# Editing an antibody Fv against RelE

The target is RelE, from the Terrabacteria group: MSQYKIEFLKTAEKEFYQLPKEIQKRIANKLESLTINPYPSDVKALKNGEGRLRVRVGDYRMIYRVENDRLVILIIKVGHRKNIYRD

The starting antibody Fv is: VH: QVQLQQSGPRLVRPSQTLSLTCAISGDSITNSSARWSWIRQSPSRGLEWLGRTVFLSSWANKYAVSVESRITVNPDTSRNQFTLQLNSVTPEDTALYYCARVANTEEMFDVADYWGQGTLVTVSS VL: QSALTQPASVSGSPGQSITISCTGTSSGKLNIDLVHWYQQHPDKAPKVLLYEVDKRISGVSSRFSGSKSGNTASLTISGLQAEDQADYHCQSVEGLSILVFGGGTKLTVL

Modelled complex:
């Protein structure tokens, strides 16, 4: 039974729509899988990330947080691996 | 080869629940490349996607914002079928209702490639 | 209302070519590269013709072709025939797997 909903921060939503269309399709499928299991085998917790998690989609990365009290996966940042951690 | 056969009542009174069933042959309801969907059609709004269910190790549902407080899509694996329940209907829910398979593969992303025959549902006193 | 705009009607004579447009909003939320086209004859369910702008479903005549430019996808029917008289719908995806349809275009073959 699916229990999680996907929400984007407004900035992450803009980042998502600017990605190459093939990457958007792959991320959409990854997000569907996360709604069932928010902790896939390829997930990593970010150091000092305050509960933020990261998954990979090709050369791209998605940073999110699981809000279990609301059953929400909040997408915080999406981008190319070279750019996603910049201050 | 894939066929979707709809059934259910054609007349529903205001405030009641509209229920329709879609039986699948030629595919499995647990095919993870398929989103089992409901779409309706009216002269004023055209084709309108309502929601779907998909099996991804468990069932994942998604609904249009316009109906999300009133809609449920339920799979039935033992009968290889899925249902639409739309609560608290009004005359504005009068439409031709279709079930559809929406394919999501590497080659076809969210393409409604098989449709049921349609059921005209009238909401009237 | 719809994020995809189609003309309400188009017409053409047998043998001519016609084009039906499907224009998205400039918001960037709709994926114009993922536009699909459906044909619907009277009293029948829609049937997919093209997917992802220009890819033809197996068995669909090469008279049906698709293109895009900017925020507009187009369906072109060449060598128009009487059986092409139907409603045509474009469809795209908004956000994560939310299907959005255009208002539909009635094609009349004169």
């Amino acid at each position: 039974m699916s229990q999680y909903k996907i929400e984007f921060l407004k900035t992450a939503e803009k980042e998502f729509y600017q990605l190459p269309k093939e990457i958007q399709k792959r991320i959409a499928n990854k997000l569907e899988s996360l709604t069932i299991n928010p902790y896939p085998s390829d997930v990593k917790a970010l150091k000092n990330g305050e509960g933020r998690l990261r998954v990979r989609v090709g050369d791209y990365r998605m940073i999110y947080r699981v809000e279990n009290d609301r059953l929400v996966i909040l997408i915080i940042k999406v981008g190319h691996r070279k750019n996603i951690y910049r201050d | 080869q894939v066929q979707l056969q709809q059934s259910g009542p054609r007349l529903v009174r205001p405030s009641q629940t509209l229920s329709l069933t879609c039986a699948i042959s030629g595919d499995s309801i647990t095919n993870s490349s398929a989103r089992w969907s409901w779409i309706r059609q009216s002269p004023s709004r055209g084709l309108e996607w309502l929601g779907r269910t998909v099996f991804l190790s468990s069932w994942a549902n998604k609904y249009a914002v316009s109906v999300e407080s009133r809609i449920t899509v339920n799979p039935d694996t033992s009968r290889n079928q899925f249902t639409l329940q739309l609560n608290s209907v009004t005359p504005e829910d009068t439409a031709l209702y279709y079930c559809a398979r929406v394919a999501n593969t590497e080659e076809m992303f969210d393409v409604a490639d098989y449709w049921g025959q349609g059921t005209l549902v009238t909401v009237s006193s | 209302q719809s994020a995809l705009t189609q003309p309400a009607s188009v017409s053409g004579s047998p043998g001519q070519s016609i084009t039906i447009s499907c224009t998205g909003t400039s918001s960037g939320k709709l994926n114009i590269d993922l536009v699909h086209w459906y044909q619907q004859h009277p009293d029948k369910a829609p049937k997919v013709l093209l997917y992802e702008v220009d890819k033809r479903i197996s068995g669909v005549s090469s008279r049906f072709s698709g293109s895009k430019s900017g925020n507009t996808a187009s369906l072109t029917i060449s060598g128009l025939q009487a059986e092409d008289q139907a409603d045509y719908h474009c469809q795209s995806v908004e956000g994560l797997s939310i299907l959005v349809f255009g208002g539909g275009t009635k094609l009349t073959v004169l």

Numbering runs sequentially along each chain rather than by an antibody scheme. Binder residues carry VH or VL, and all others belong to the target.

The site is a mostly helical surface. Its basic K21 and K25 face the VL loops, while its acidic E32 forms salt bridges with VH R35 and VH R52. Nonpolar surface comes from residues including F8, F16, A28, L31 and I36.

The structures and the direction of each binding change are computed predictions, unconfirmed by measurement. Each step edits the running best, initially the starting design.

## Step 1: VH A60R

VH A60, in CDR-H2, rests against target I36. Would the VH A60R variant be predicted to bind more weakly than the running best, or more strongly?

Result: Far more weakly, most likely. No reliable pose emerges, so the reason is an inference: arginine may be too bulky for a spot that suits a methyl group. Alanine stays.

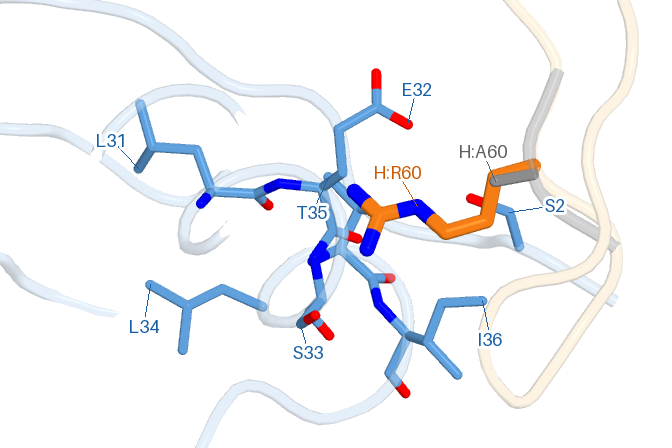
VH A60R is laid onto the earlier design's pose near target E32, T35 and I36, with the old side chain gray, the new one orange and target residues blue. The close-ups each come from a single predicted structure, whose polar contacts are dashed; the discussion ignores those that don't recur across predictions.

## Step 2: VH F109I

VH F109, in CDR-H3, lies against target K25 and A28. Might the VH F109I variant be expected to bind more poorly?

Result: Yes, much poorer binding is expected. The complex cannot be modelled with confidence. Isoleucine is hydrophobic too, so what it lacks is perhaps the flat face of a ring. The edit is dropped.

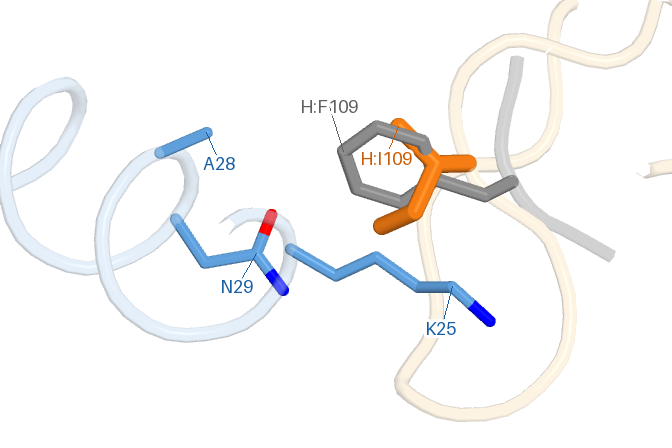
VH F109I is shown with target K25, A28 and N29.

## Step 3: VH S58R

VH S58, in CDR-H2, only grazes target I36. Is VH S58R predicted to favour or disfavour binding?

Result: It favours binding in the prediction. Arginine hydrogen-bonds to the backbone of target M1, S2 and I36, and lies along M1 and I36. Its length probably brings hydrogen-bond donors to carbonyls that serine cannot reach. This variant becomes the running best.

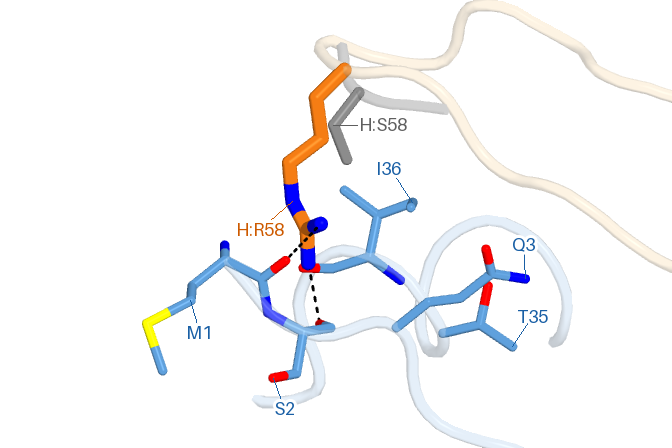
VH S58R is shown with target M1, S2 and I36.

## Step 4: VH F109W

Tryptophan enlarges the CDR-H3 ring that covers target K25 and A28. Good or bad for predicted binding: VH F109W?

Result: Neither good nor bad. The indole keeps those contacts and reaches target Q24, while VH A60 loses its packing against I36. Either aromatic ring appears to serve, with no evident reward for extra size. Phenylalanine stays.

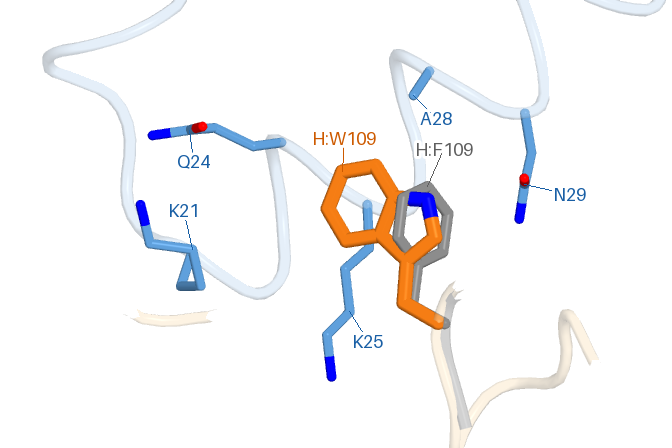
VH F109W appears beside target Q24, K25 and A28.

## Step 5: VH R58P

VH R58 hydrogen-bonds to the target backbone at M1, S2 and I36. Can you tell whether VH R58P makes this a weaker binder in the model?

Result: Yes, a weaker binder is predicted. Proline touches target I36, but the hydrogen bonds and the M1 contact are gone. Its lack of reach and of donors is the likely cause. Arginine is retained.

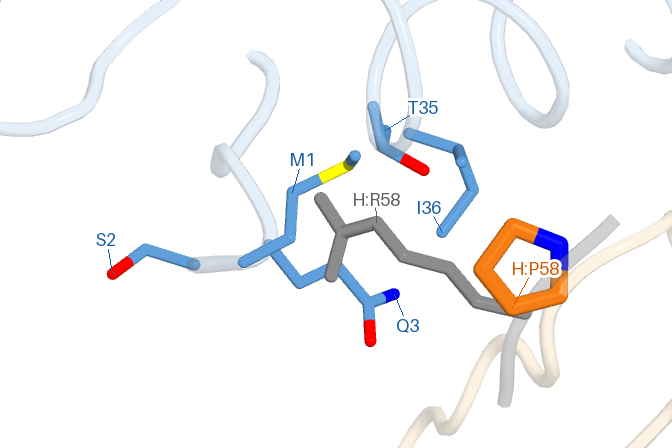
VH R58P appears beside target M1, S2 and I36.

## Step 6: VH R58Y

Tyrosine puts a ring and a hydroxyl in place of the same arginine, which spans target M1, S2 and I36. Would you expect the VH R58Y variant to bind more weakly than the running best, or more strongly?

Result: Much more weakly, by prediction. There is no dependable pose to inspect. A rigid ring with a hydroxyl presumably cannot reproduce arginine's backbone bonds, and the edit is set aside.

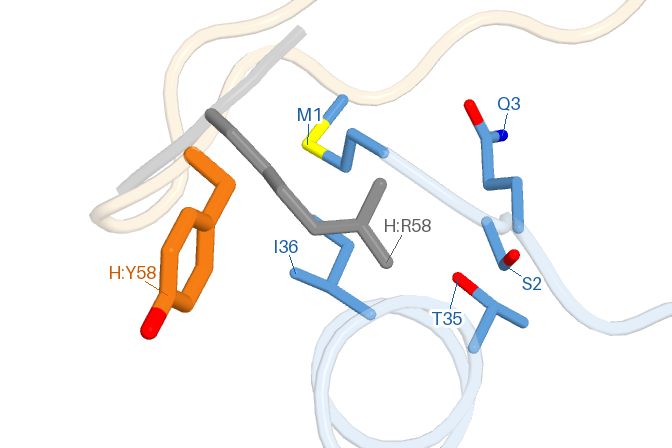
VH R58Y is drawn with target M1, S2 and I36.

## Step 7: VL D33N

VL D33, in CDR-L1, sits against target K21, and asparagine keeps its shape without its charge. Might VL D33N be expected to bind more poorly?

Result: No; predicted binding is similar. Asparagine still meets K21, and VH E106 gains a backbone hydrogen bond with target K25. The aspartate's charge seems to matter little, which fits a contact made by packing. The running best is unchanged.

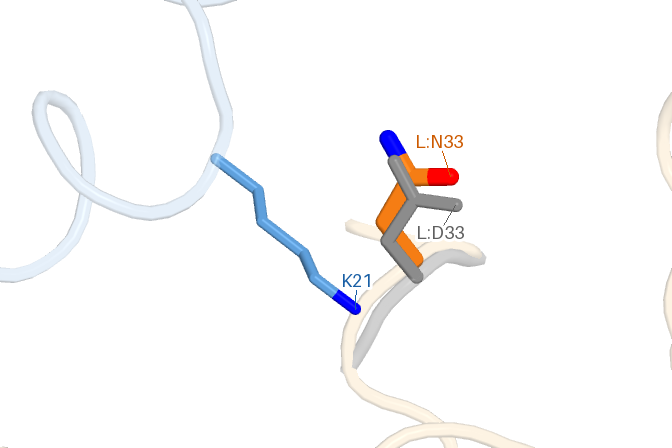
VL D33N is drawn with target K21.

## Step 8: VH A60V

Valine adds two methyl groups to VH A60, the CDR-H2 neighbour of target I36. Does VH A60V favour or disfavour modelled binding?

Result: It disfavours modelled binding. Valine still touches I36, and VH L56 now does too, so the contacts do not explain the loss. Taken with VH A60R, it suggests that room is limited here. Alanine stays.

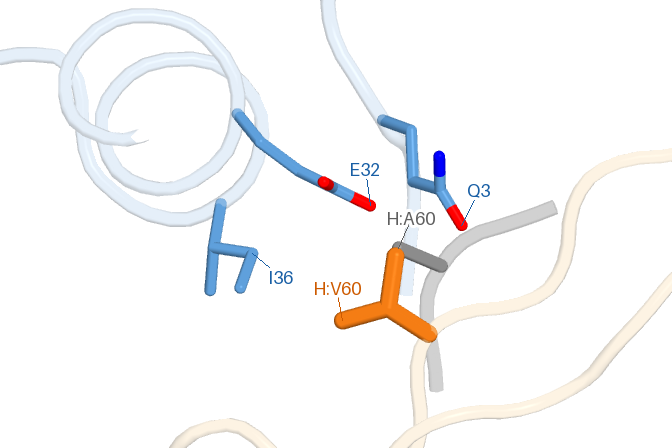
VH A60V is shown with target Q3, E32 and I36.

## Step 9: VH R58W

Besides bonding to the target backbone, VH R58 lies against M1 and I36. Good or bad for predicted binding: VH R58W?

Result: Bad. Tryptophan leans on target M1 but gives up the I36 contact and the hydrogen bonds. As with proline and tyrosine, a ring appears to be no substitute for a long, flexible donor, though the contacts leave open why tyrosine fares worst. Arginine stays.

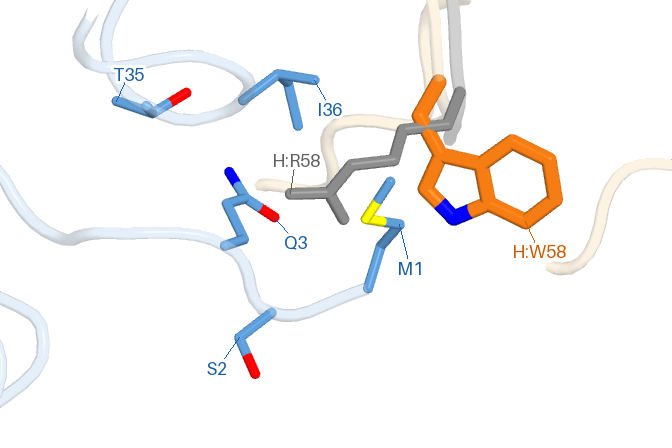
VH R58W is shown with target M1, S2 and I36.

## Step 10: VL K29G

VL K29, in CDR-L1, touches target E13 and shares a backbone hydrogen bond with Y17. Would you say that removing its side chain, as VL K29G does, gives a weaker predicted binder?

Result: Not weaker, just about equivalent in the model. Glycine loses E13 but keeps the Y17 bond, and VH E106 gains a backbone hydrogen bond with target K25. The lysine side chain looks dispensable, but the edit is not carried forward.

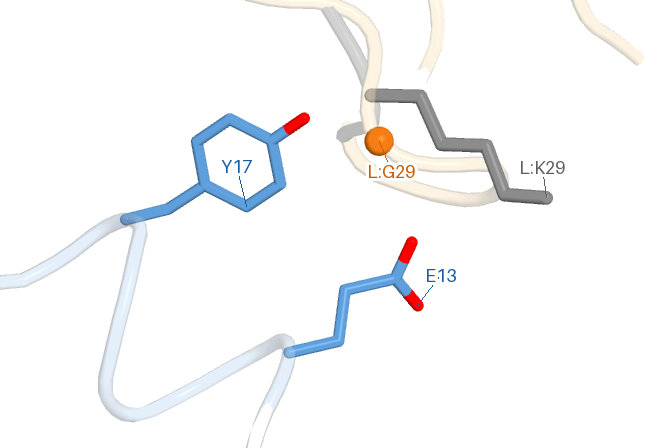
VL K29G appears beside target E13 and Y17.

## Step 11: VH D110R

VH D110, in CDR-H3, has no lasting contact with the target, and arginine reverses its charge. Would the VH D110R variant be predicted to bind more weakly than the running best, or more strongly?

Result: Far more strongly, most likely. Arginine hydrogen-bonds to target N29 and forms a salt bridge with E32. Elsewhere VH L56 gains packing against I36 as VH A60 loses it, and VL L96 lets go of I6. Replacing a negative charge near E32 with a positive partner probably drives the gain. This is the new running best.

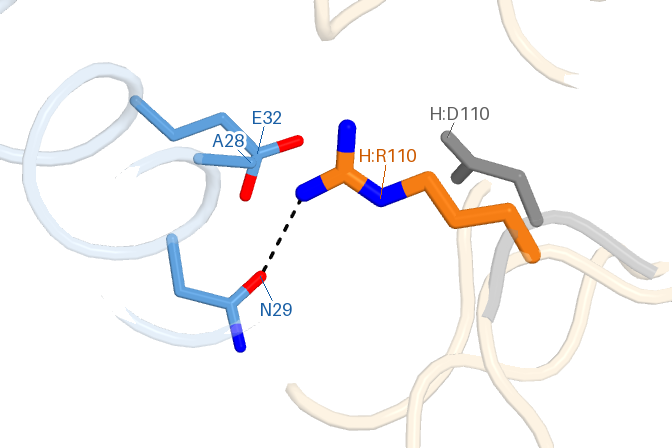
VH D110R appears beside target A28, N29 and E32.

## Step 12: VH F109E

Glutamate places an acid where the ring of VH F109 meets target K25 and A28. Might VH F109E be expected to bind more poorly?

Result: Yes, far poorer binding is expected, and no trustworthy pose is found. The position probably faces A28 and the hydrocarbon stem of K25, where burying a carboxylate would be costly. A nearby lysine does not guarantee a salt bridge. The edit is dropped.

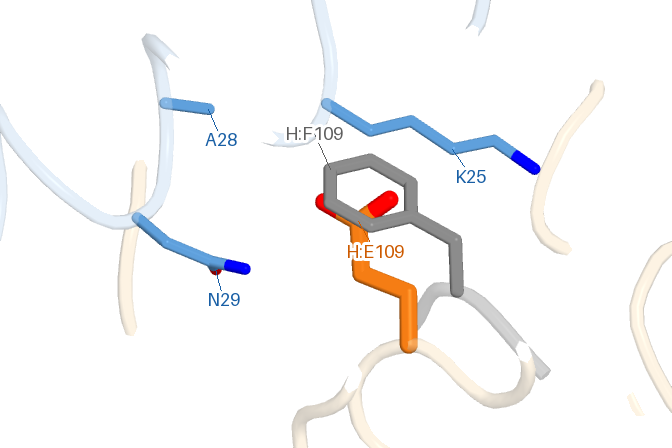
VH F109E is drawn with target K25, A28 and N29.

## Step 13: VH A60V alongside VH S58R/D110R

In the present running best, VH A60 only brushes target Q3 and I36. In this setting, is VH A60V predicted to favour or disfavour binding?

Result: It again disfavours predicted binding. Valine settles against I36, but VH L56 loses its contact there and VH R58 loses its hydrogen bond to the I36 backbone. The branched side chain may gain its contact at its neighbours' expense. Alanine stays.

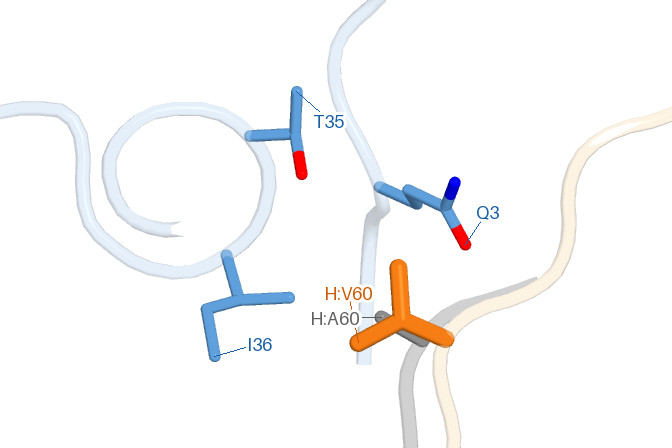
VH A60V is drawn with target Q3, T35 and I36.

## Step 14: VL L30V

VL L30, in CDR-L1, makes only glancing contact with target Y17. Good or bad for computed binding: VL L30V?

Result: Neither good nor bad. The shorter valine has no persistent target contact. VH L56 also slips off I36, and VL K29 loses its backbone hydrogen bond with Y17, so these contacts seem to contribute little. The running best stands.

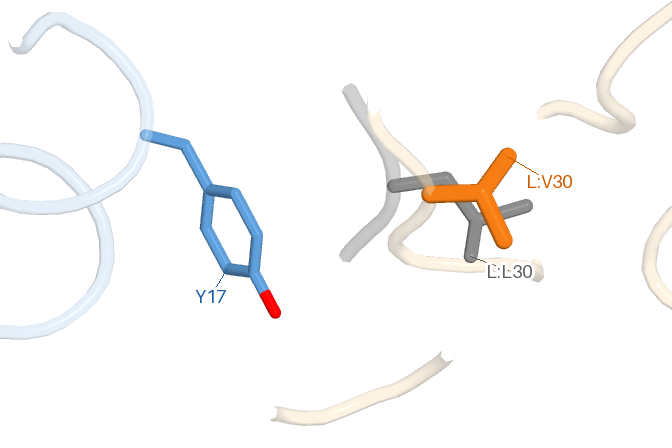
VL L30V is shown with target Y17.

## Step 15: VL L96P

VL L96, in CDR-L3, nestles among target F8, F16, A28 and L31. Can you tell whether VL L96P makes this a weaker binder in the model?

Result: Not weaker; it is predicted to be stronger, in fact. Proline keeps A28 and L31 while giving up F8 and F16, and VH L56 loses I36. Next door, however, VL S97 gains a hydrogen bond to target E32. Proline may hold the loop in a shape that presents this serine. The edit joins the running best.

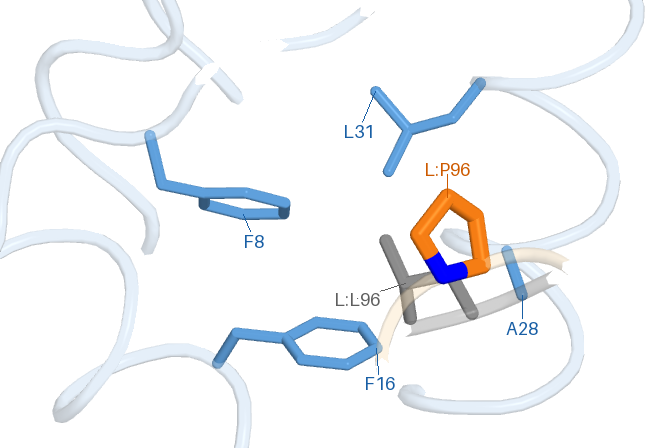
VL L96P is shown with target F8, F16, A28 and L31.

## Step 16: VL L34F

VL L34, in CDR-L1, rests on target K25. Would you expect the VL L34F variant to bind more weakly than the running best, or more strongly?

Result: Probably neither; the predictions are roughly equal. Phenylalanine spreads across target K21, Q24 and K25, while VL K29 loses its packing and salt bridge with E13. These changes may cancel, or may each be minor. Leucine stays.

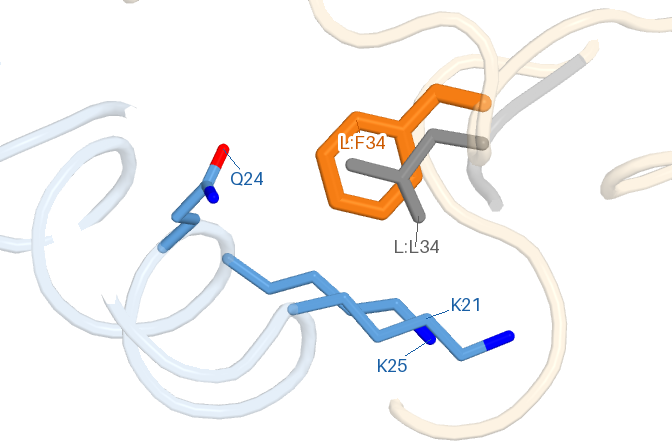
VL L34F appears beside target K21, Q24 and K25.

## What does RelE want from a binder?

The overall best carries VH S58R/D110R and VL L96P, and is predicted to bind far better than the start, with a confidently modelled interface.

Its sequence is: VH: QVQLQQSGPRLVRPSQTLSLTCAISGDSITNSSARWSWIRQSPSRGLEWLGRTVFLSRWANKYAVSVESRITVNPDTSRNQFTLQLNSVTPEDTALYYCARVANTEEMFRVADYWGQGTLVTVSS VL: QSALTQPASVSGSPGQSITISCTGTSSGKLNIDLVHWYQQHPDKAPKVLLYEVDKRISGVSSRFSGSKSGNTASLTISGLQAEDQADYHCQSVEGPSILVFGGGTKLTVL

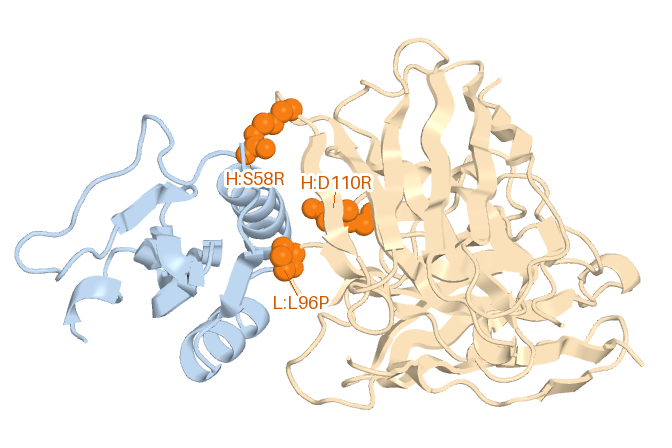
The whole final complex shows the target in pale blue and the binder in pale orange, with side chains that differ from the start as orange spheres.

The predictions favour positive charge and hydrogen-bond donors around target E32, supplied by VH R35, VH R52, VH R110 and VL S97, with VH R110 also reaching N29. They favour arginine at VH 58, apparently because it can reach the target backbone at M1, S2 and I36.

On the nonpolar surface, they favour an aromatic ring at VH 109 over target K25 and A28, a small alanine at VH 60 beside I36, and proline over leucine at VL 96 against A28 and L31. VL E52 pairs with target K21 and K25, though no step tests it, and the CDR-L1 edits tried make little predicted difference.

The changes to avoid, according to the predictions, are valine or arginine at VH 60, isoleucine or glutamate at VH 109, and proline or aromatic rings in place of VH R58. Wider packing alone earns little here, whereas every predicted gain comes with a new hydrogen bond or salt bridge.